Interviewer: The target is a bacterial response regulatory domain-containing protein, possibly just one domain of it: MSDNLQVLLLDDEPIVGRRLKPALAKIGCEVEVFEDPEAALARMAQKEFDVVVTDIRMDQIDGMQVLEFVRDRWPRSKVIMITGYAMMSLAREAMEKGAFDFIAKPFKPDDLRRVIAKAAKALGSSLDFEAVEMEKANG

The starting binder is a nanobody: QVQLQESGGGLVQAGGSLRLSCAASGNIGSSLGMGWYRQAPGKEREFVAGIYDDFPFYADSVKGRFTISRDNAKNTVYLQMNSLKPEDTAVYYCAAVETLTEKRYWGQGTQVTVSS

In silico complex, binder last:
Amino acid sequence: MSDNLQVLLLDDEPIVGRRLKPALAKIGCEVEVFEDPEAALARMAQKEFDVVVTDIRMDQIDGMQVLEFVRDRWPRSKVIMITGYAMMSLAREAMEKGAFDFIAKPFKPDDLRRVIAKAAKALGSSLDFEAVEMEKANG
Amino acid sequence: QVQLQESGGGLVQAGGSLRLSCAASGNIGSSLGMGWYRQAPGKEREFVAGIYDDFPFYADSVKGRFTISRDNAKNTVYLQMNSLKPEDTAVYYCAAVETLTEKRYWGQGTQVTVSS
């Protein structure tokens, strides 16, 4: 398998992917960014990702449907939900359906890196996100 | 280029059934995600159902009544529409998206009319 953590990032706002992709690459993530949930679903039909990060609320097809697909197709994958936030019932539902974790907006890139580090540890990854986070926080 | 050809639309009484078909042809470079949208007069086009690998997705308004399926050998998707209601009346569009480019393709649409 690849030496880098394989991450799919799905958010229908282009600026989100543009900001988060380089931030995650710095800690060894190989990130594929999607704005269209149907394209992301079609891509995940072809490739298993270690971590899937998706906005919970999107137009037409939402992140709950993406979570269901990933849990069925790729049970090893860790799904992290981003909520654009107000809905505790949606976050609770996602966790009941097997999401690994969720993050409420607004958040800093470091917040996402910490949750990805937890996911990587759960997957048995050799990446040391704690050391990277300490260096980033001091820089 | 990918071309999408719908068929199977028509007029049906409430409670009835129709089956739509969509055949994809042309230069298919990568896997296509395929599905159906619909547009009623004066409304925006809305998602109805999609299928990626063998996993179907449905809008809440059609869940339990519509079934999407795919014949990969024929590059064709089907939408079985049961228990049709007048509010299902719309032009139904086949839609496809390429995985890596996110490029979208649309069919020309097929009319479904559900009478009381």

Where do they meet?

Designer: On a largely helical face, where the target offers acidic Asp36 and Glu38, a nonpolar patch around Ala39, Leu41, Ala42, Ile61 and Phe69, and polar neighbours including Arg43, Gln46, Gln60, Gln65 and Arg73. Numbering runs sequentially along each chain, without an antibody scheme, and mutations are always in the binder. Every structure and effect here is a computed prediction, untested by experiment.

Interviewer: What do p.Phe55Ser and p.Leu100Phe do together?

Designer: Computed binding goes down sharply. In the binder's CDR2 loop, Phe55 lies against target Glu68 and Phe69, while serine reaches only Phe69. In CDR3, either residue at 100 touches target Arg43. Losing the ring at 55 may be costly, but the two effects cannot be separated.

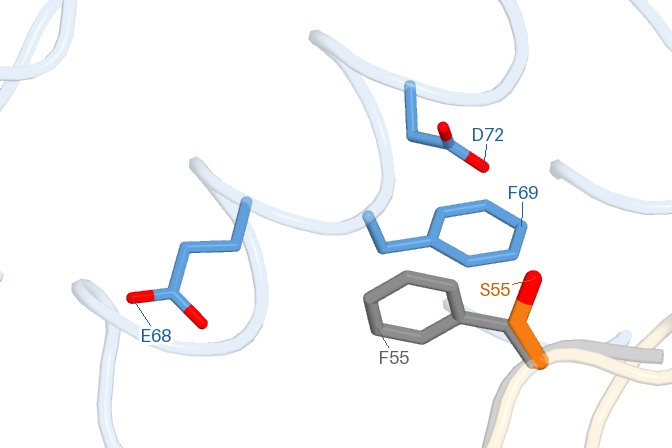
Position 55 in p.Phe55Ser, with the old side chain gray, the new one orange, and target Glu68, Phe69 and Asp72 blue. In every panel, a dashed line is a polar contact in that particular model; only those that persist from model to model count as bonds in the text.

Interviewer: And p.Tyr52Val with p.Glu102Asp?

Designer: That mutant ranks worse. Binder Tyr52 hydrogen-bonds to target Glu38 and covers Leu41 and Ala42; valine keeps only Leu41. Binder Glu102 hydrogen-bonds to the target backbone at Glu35 and Asp36, whereas the shorter aspartate finds no lasting partner. Both replacements probably lack reach.

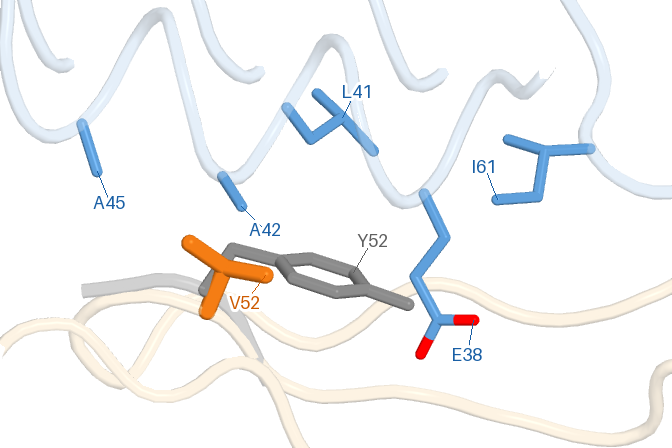
The p.Tyr52Val mutation beside target Glu38, Leu41 and Ala42.

Interviewer: What about p.Tyr52Lys with p.Leu100Ile?

Designer: It is far less likely to bind, by the model. The binder cannot be placed reliably, so its new contacts are unknown. Lysine might seem a match for target Glu38, but it lacks the flat ring that Tyr52 lays over Leu41 and Ala42.

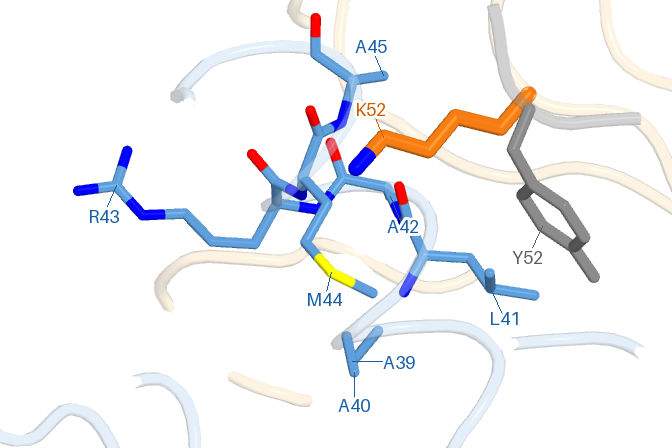
The p.Tyr52Lys mutation laid onto the earlier pose, near target Leu41, Ala42 and Ala45.

Interviewer: How does p.Thr99Asn fare alone?

Designer: It ranks about the same and is not kept. Asparagine preserves threonine's contacts with target Ala42 and Arg43 and adds a hydrogen bond to Gln46. Binder Ser31 loses its own bond to that glutamine, so the changes may cancel.

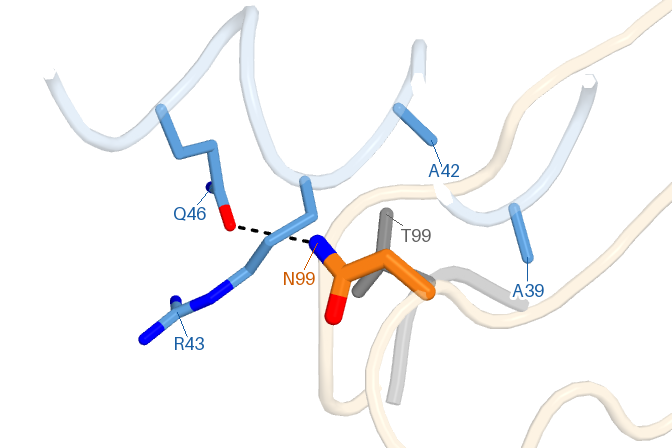
The p.Thr99Asn mutation with target Ala42, Arg43 and Gln46.

Interviewer: What happens with p.Gly33Pro and p.Arg104Gly?

Designer: Computed binding drops steeply, leaving no trustworthy arrangement of the complex. Glycine cannot replace the salt bridges from binder Arg104 to target Asp36 and Glu38. Proline also constrains the CDR1 backbone where Gly33 grazes target Ala42. Either could be responsible.

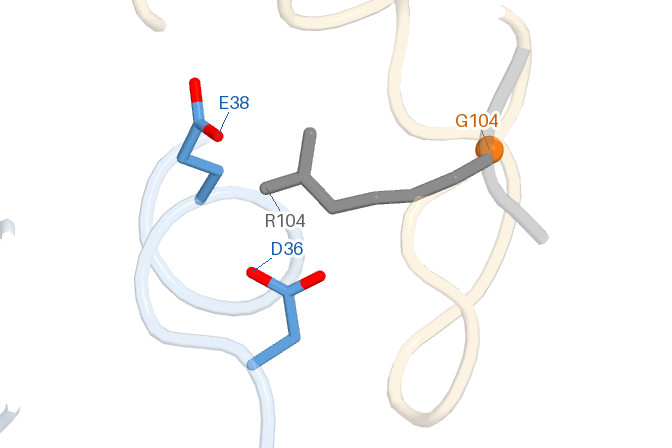
The p.Arg104Gly mutation superimposed on the earlier pose, with target Asp36 and Glu38.

Interviewer: And p.Tyr52Arg with p.Leu100Trp?

Designer: This is a much poorer predicted binder, too uncertain in position for contacts to be read. It again gives up the tyrosine facing target Glu38 and Leu41, while putting a bulky ring where leucine meets target Arg43.

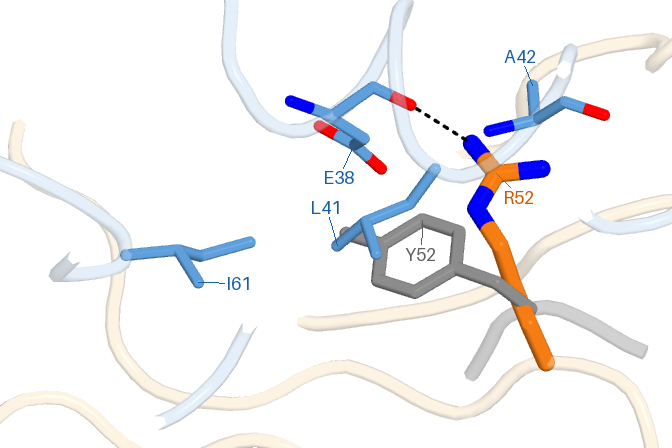
The p.Tyr52Arg mutation among target Glu38, Leu41, Ala42 and Ile61.

Interviewer: What of p.Thr99Ser plus p.Arg104Tyr?

Designer: The pair is expected to hurt. Serine still touches target Ala42 and Arg43. Tyrosine hydrogen-bonds to target Asp36 and Glu38, but arginine's salt bridges are gone, suggesting that this acidic pair prefers a positive charge to a neutral donor.

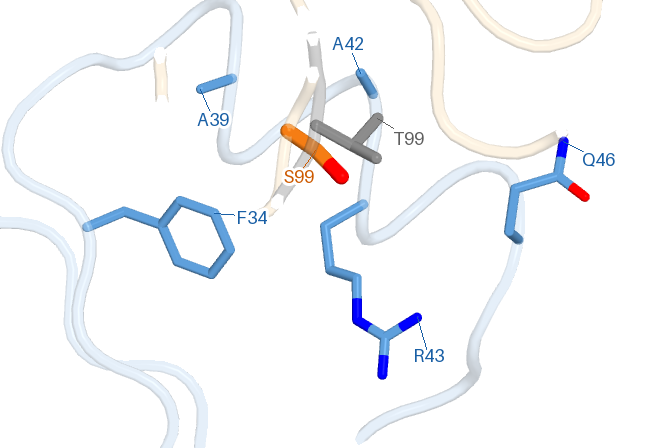
The p.Thr99Ser mutation near target Ala39, Ala42 and Arg43.

Interviewer: How about p.Phe55Tyr with p.Thr99Ala?

Designer: Computed binding goes up, and this mutant replaces the starting design as the current lead. The ring at 55 keeps target Phe69 and trades Glu68 for Asp72 and Arg73, polar surroundings that plausibly suit a hydroxyl. Alanine retains threonine's contacts with target Ala42 and Arg43. Neither mutation can take the credit alone.

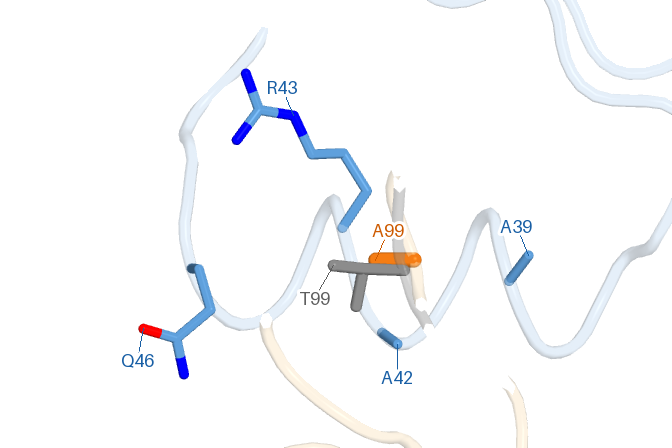
The p.Thr99Ala mutation facing target Ala39, Ala42 and Arg43.

Interviewer: On that background, what does p.Asp53Ile do?

Designer: Computed binding is essentially unchanged, so aspartate stays. In the current lead it hydrogen-bonds to target Gln46; isoleucine instead rests against Ala45 and Gln46, apparently an even exchange.

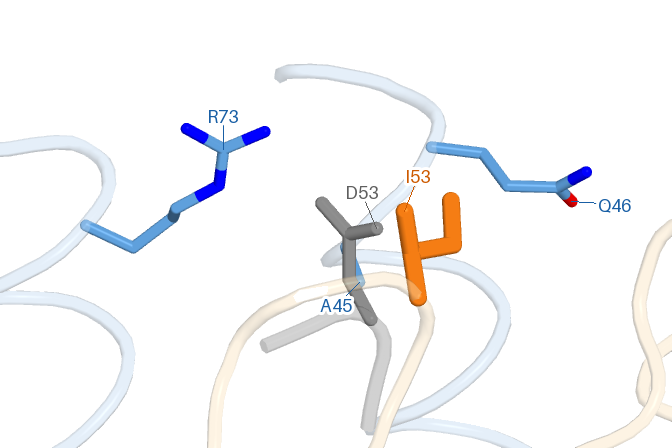
The p.Asp53Ile mutation with target Ala45, Gln46 and Arg73.

Interviewer: And p.Phe57Leu?

Designer: It ranks better and joins the current lead. Phenylalanine touches target Leu41, Gln65 and Phe69, while leucine settles against Ile61 and Gln65. Binder Tyr52 now reaches target Phe69, and binder Tyr55 gains a hydrogen bond to target Arg73. The smaller side chain may let its neighbours fit more closely.

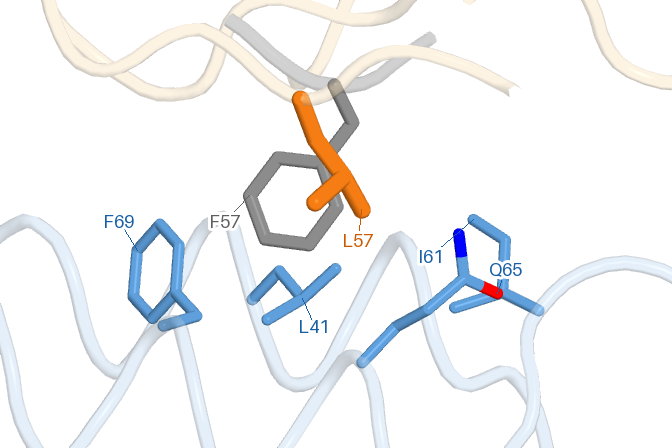
The p.Phe57Leu mutation amid target Leu41, Ile61, Gln65 and Phe69.

Interviewer: What comes of p.Leu32Tyr with p.Thr101Ser?

Designer: The ranking hardly moves, and neither is carried forward. Neither original residue holds a steady contact with the target. Tyrosine only brushes target Ala42 and serine stays unengaged, which probably explains the indifference.

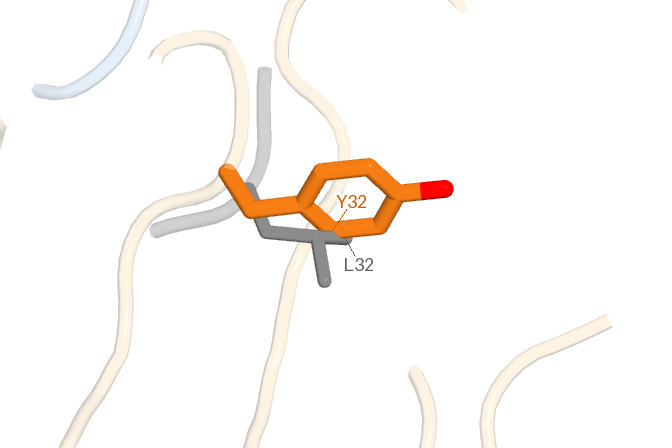
The p.Leu32Tyr mutation, with no target residue near enough to draw.

Interviewer: And p.Ser31Arg with p.Val97Tyr?

Designer: They are expected to hurt badly. Arginine loses serine's hydrogen bond to target Gln46. Valine sits against target Glu38 and Ala39, whereas tyrosine shifts to Ala39 and Ala42. Binder Leu100 also loses target Arg43, so the added bulk may disturb the surrounding fit.

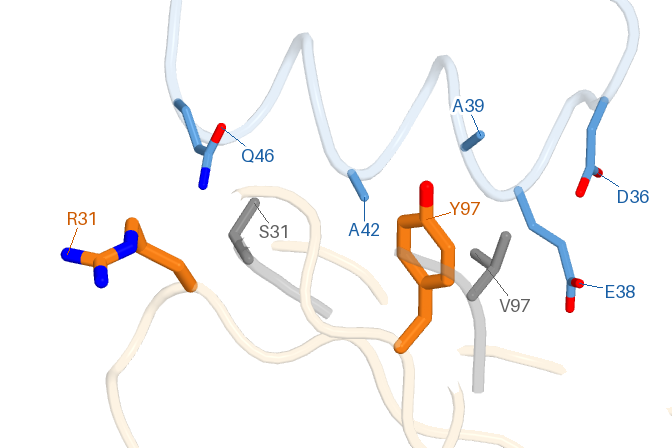
The p.Val97Tyr and p.Ser31Arg mutations with target Glu38, Ala39, Ala42 and Gln46.

Interviewer: How do p.Asp53Ser and p.Tyr55His compare with the current lead?

Designer: They make a poorer predicted binder. Position 53 only skims the target either way. Histidine keeps target Phe69 and Arg73 as neighbours but hydrogen-bonds to Asp72 instead of Arg73. Tyrosine's larger ring may fit better, though the serine could contribute.

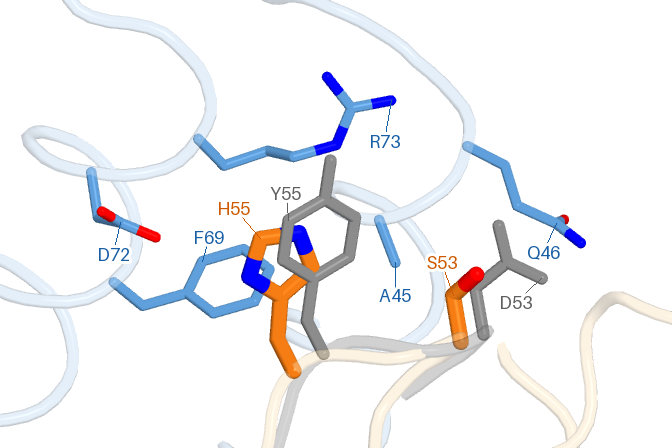
The p.Tyr55His and p.Asp53Ser mutations near target Ala45, Phe69, Asp72 and Arg73.

Interviewer: What does p.Gly33Asp do by itself?

Designer: By the model, binding becomes far less likely, and no dependable pose emerges. Glycine lies just against target Ala42, so there may be little room for a side chain, consistent with the earlier proline mutant. Target Glu38 could also repel the added charge.

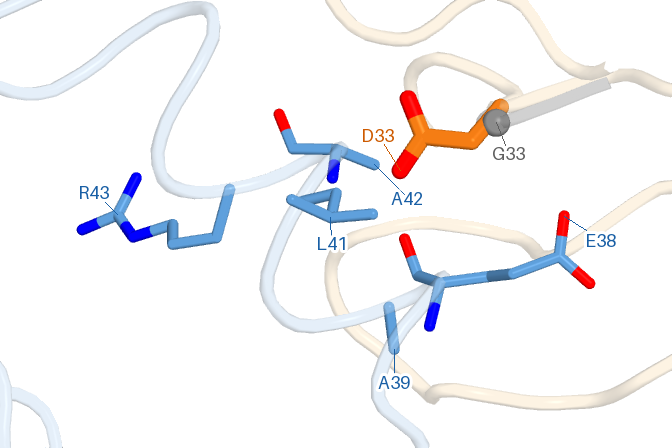
The p.Gly33Asp mutation placed on the earlier pose, beside target Glu38, Leu41 and Ala42.

Interviewer: What about p.Asp53Ile again, with p.Lys103Arg?

Designer: It ranks about level, leaving the current lead in place. Isoleucine gains packing against target Ala45 and Gln46, but binder Tyr55 loses its hold on target Arg73, perhaps offsetting that. Neither residue at binder position 103 engages the target steadily.

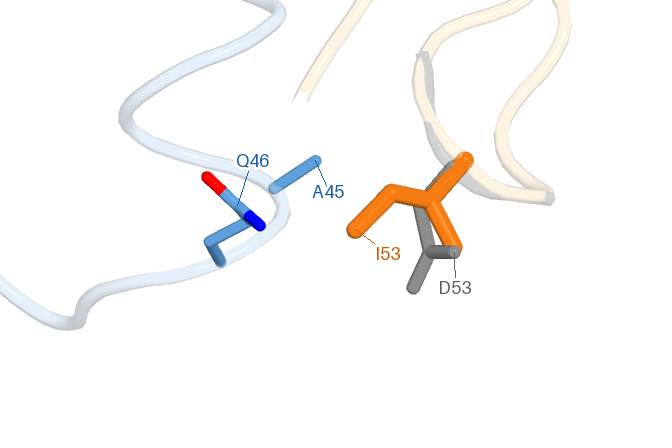
The p.Asp53Ile mutation alongside target Ala45 and Gln46.

Interviewer: And p.Tyr55Arg with p.Leu57Ile?

Designer: Computed binding goes down. Arginine forms a salt bridge with target Asp72, but loses tyrosine's hydrogen bond to target Arg73 and brings a like charge close to it. Isoleucine exchanges target Ile61 for Leu41 and Phe69, restoring the contacts of phenylalanine at 57. Either change might outweigh the new bridge.

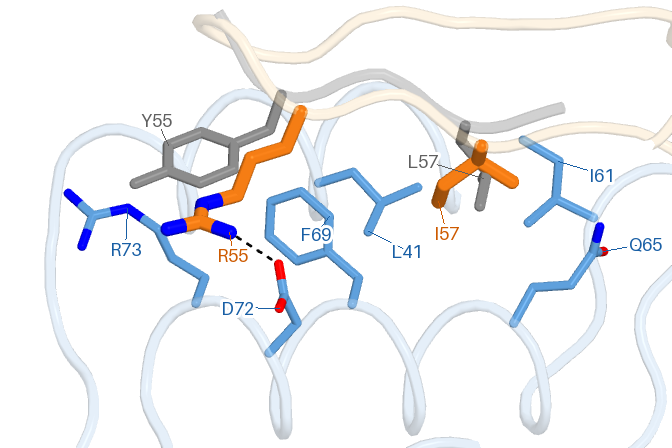
The p.Tyr55Arg and p.Leu57Ile mutations with target Leu41, Ile61, Phe69, Asp72 and Arg73.

Interviewer: Which design ranks best overall?

Designer: The one carrying p.Phe55Tyr, p.Phe57Leu and p.Thr99Ala, a far better predicted binder than the start, with a confidently modelled interface: QVQLQESGGGLVQAGGSLRLSCAASGNIGSSLGMGWYRQAPGKEREFVAGIYDDYPLYADSVKGRFTISRDNAKNTVYLQMNSLKPEDTAVYYCAAVEALTEKRYWGQGTQVTVSS

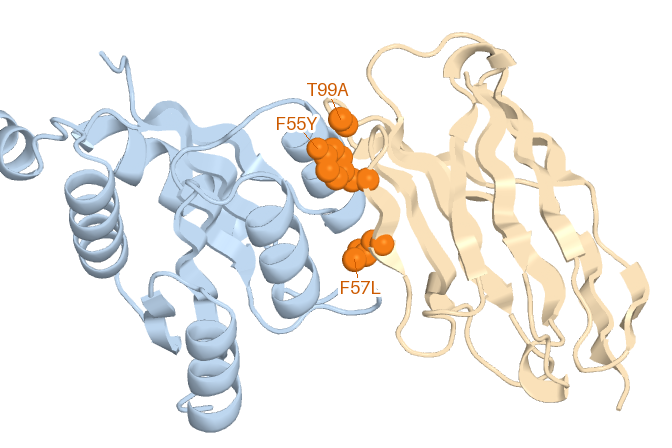
The whole final complex, target pale blue and binder pale orange, with orange spheres marking the side chains changed by p.Phe55Tyr, p.Phe57Leu and p.Thr99Ala.

Interviewer: So what does this target want from a binder?

Designer: At the acidic patch, the predictions favor a positive charge at binder 104 for target Asp36 and Glu38, tyrosine at 52 to bond with Glu38 while covering nonpolar surface, and glutamate at 102 to reach the target backbone. At binder 55 they favor a ring with a hydroxyl, spanning target Phe69 and Arg73. All those preferences are inferred from paired mutations. Single mutations give firmer support to leucine over phenylalanine at 57 and glycine over aspartate at 33.

Compact binder residues at 97 and 99 appear to suit the target helix around Ala39 and Ala42. Binder Ser31 and Leu100 meet target Gln46 and Arg43 respectively, while framework Tyr37, Arg45 and Phe47, never varied, gather around target Gln60. Binder positions 32, 53, 101 and 103 seem more tolerant. The predictions argue against positive side chains at 52 or 55, shortening 102, removing the charge at 104, and adding bulk at 33 or at 31 and 97 together.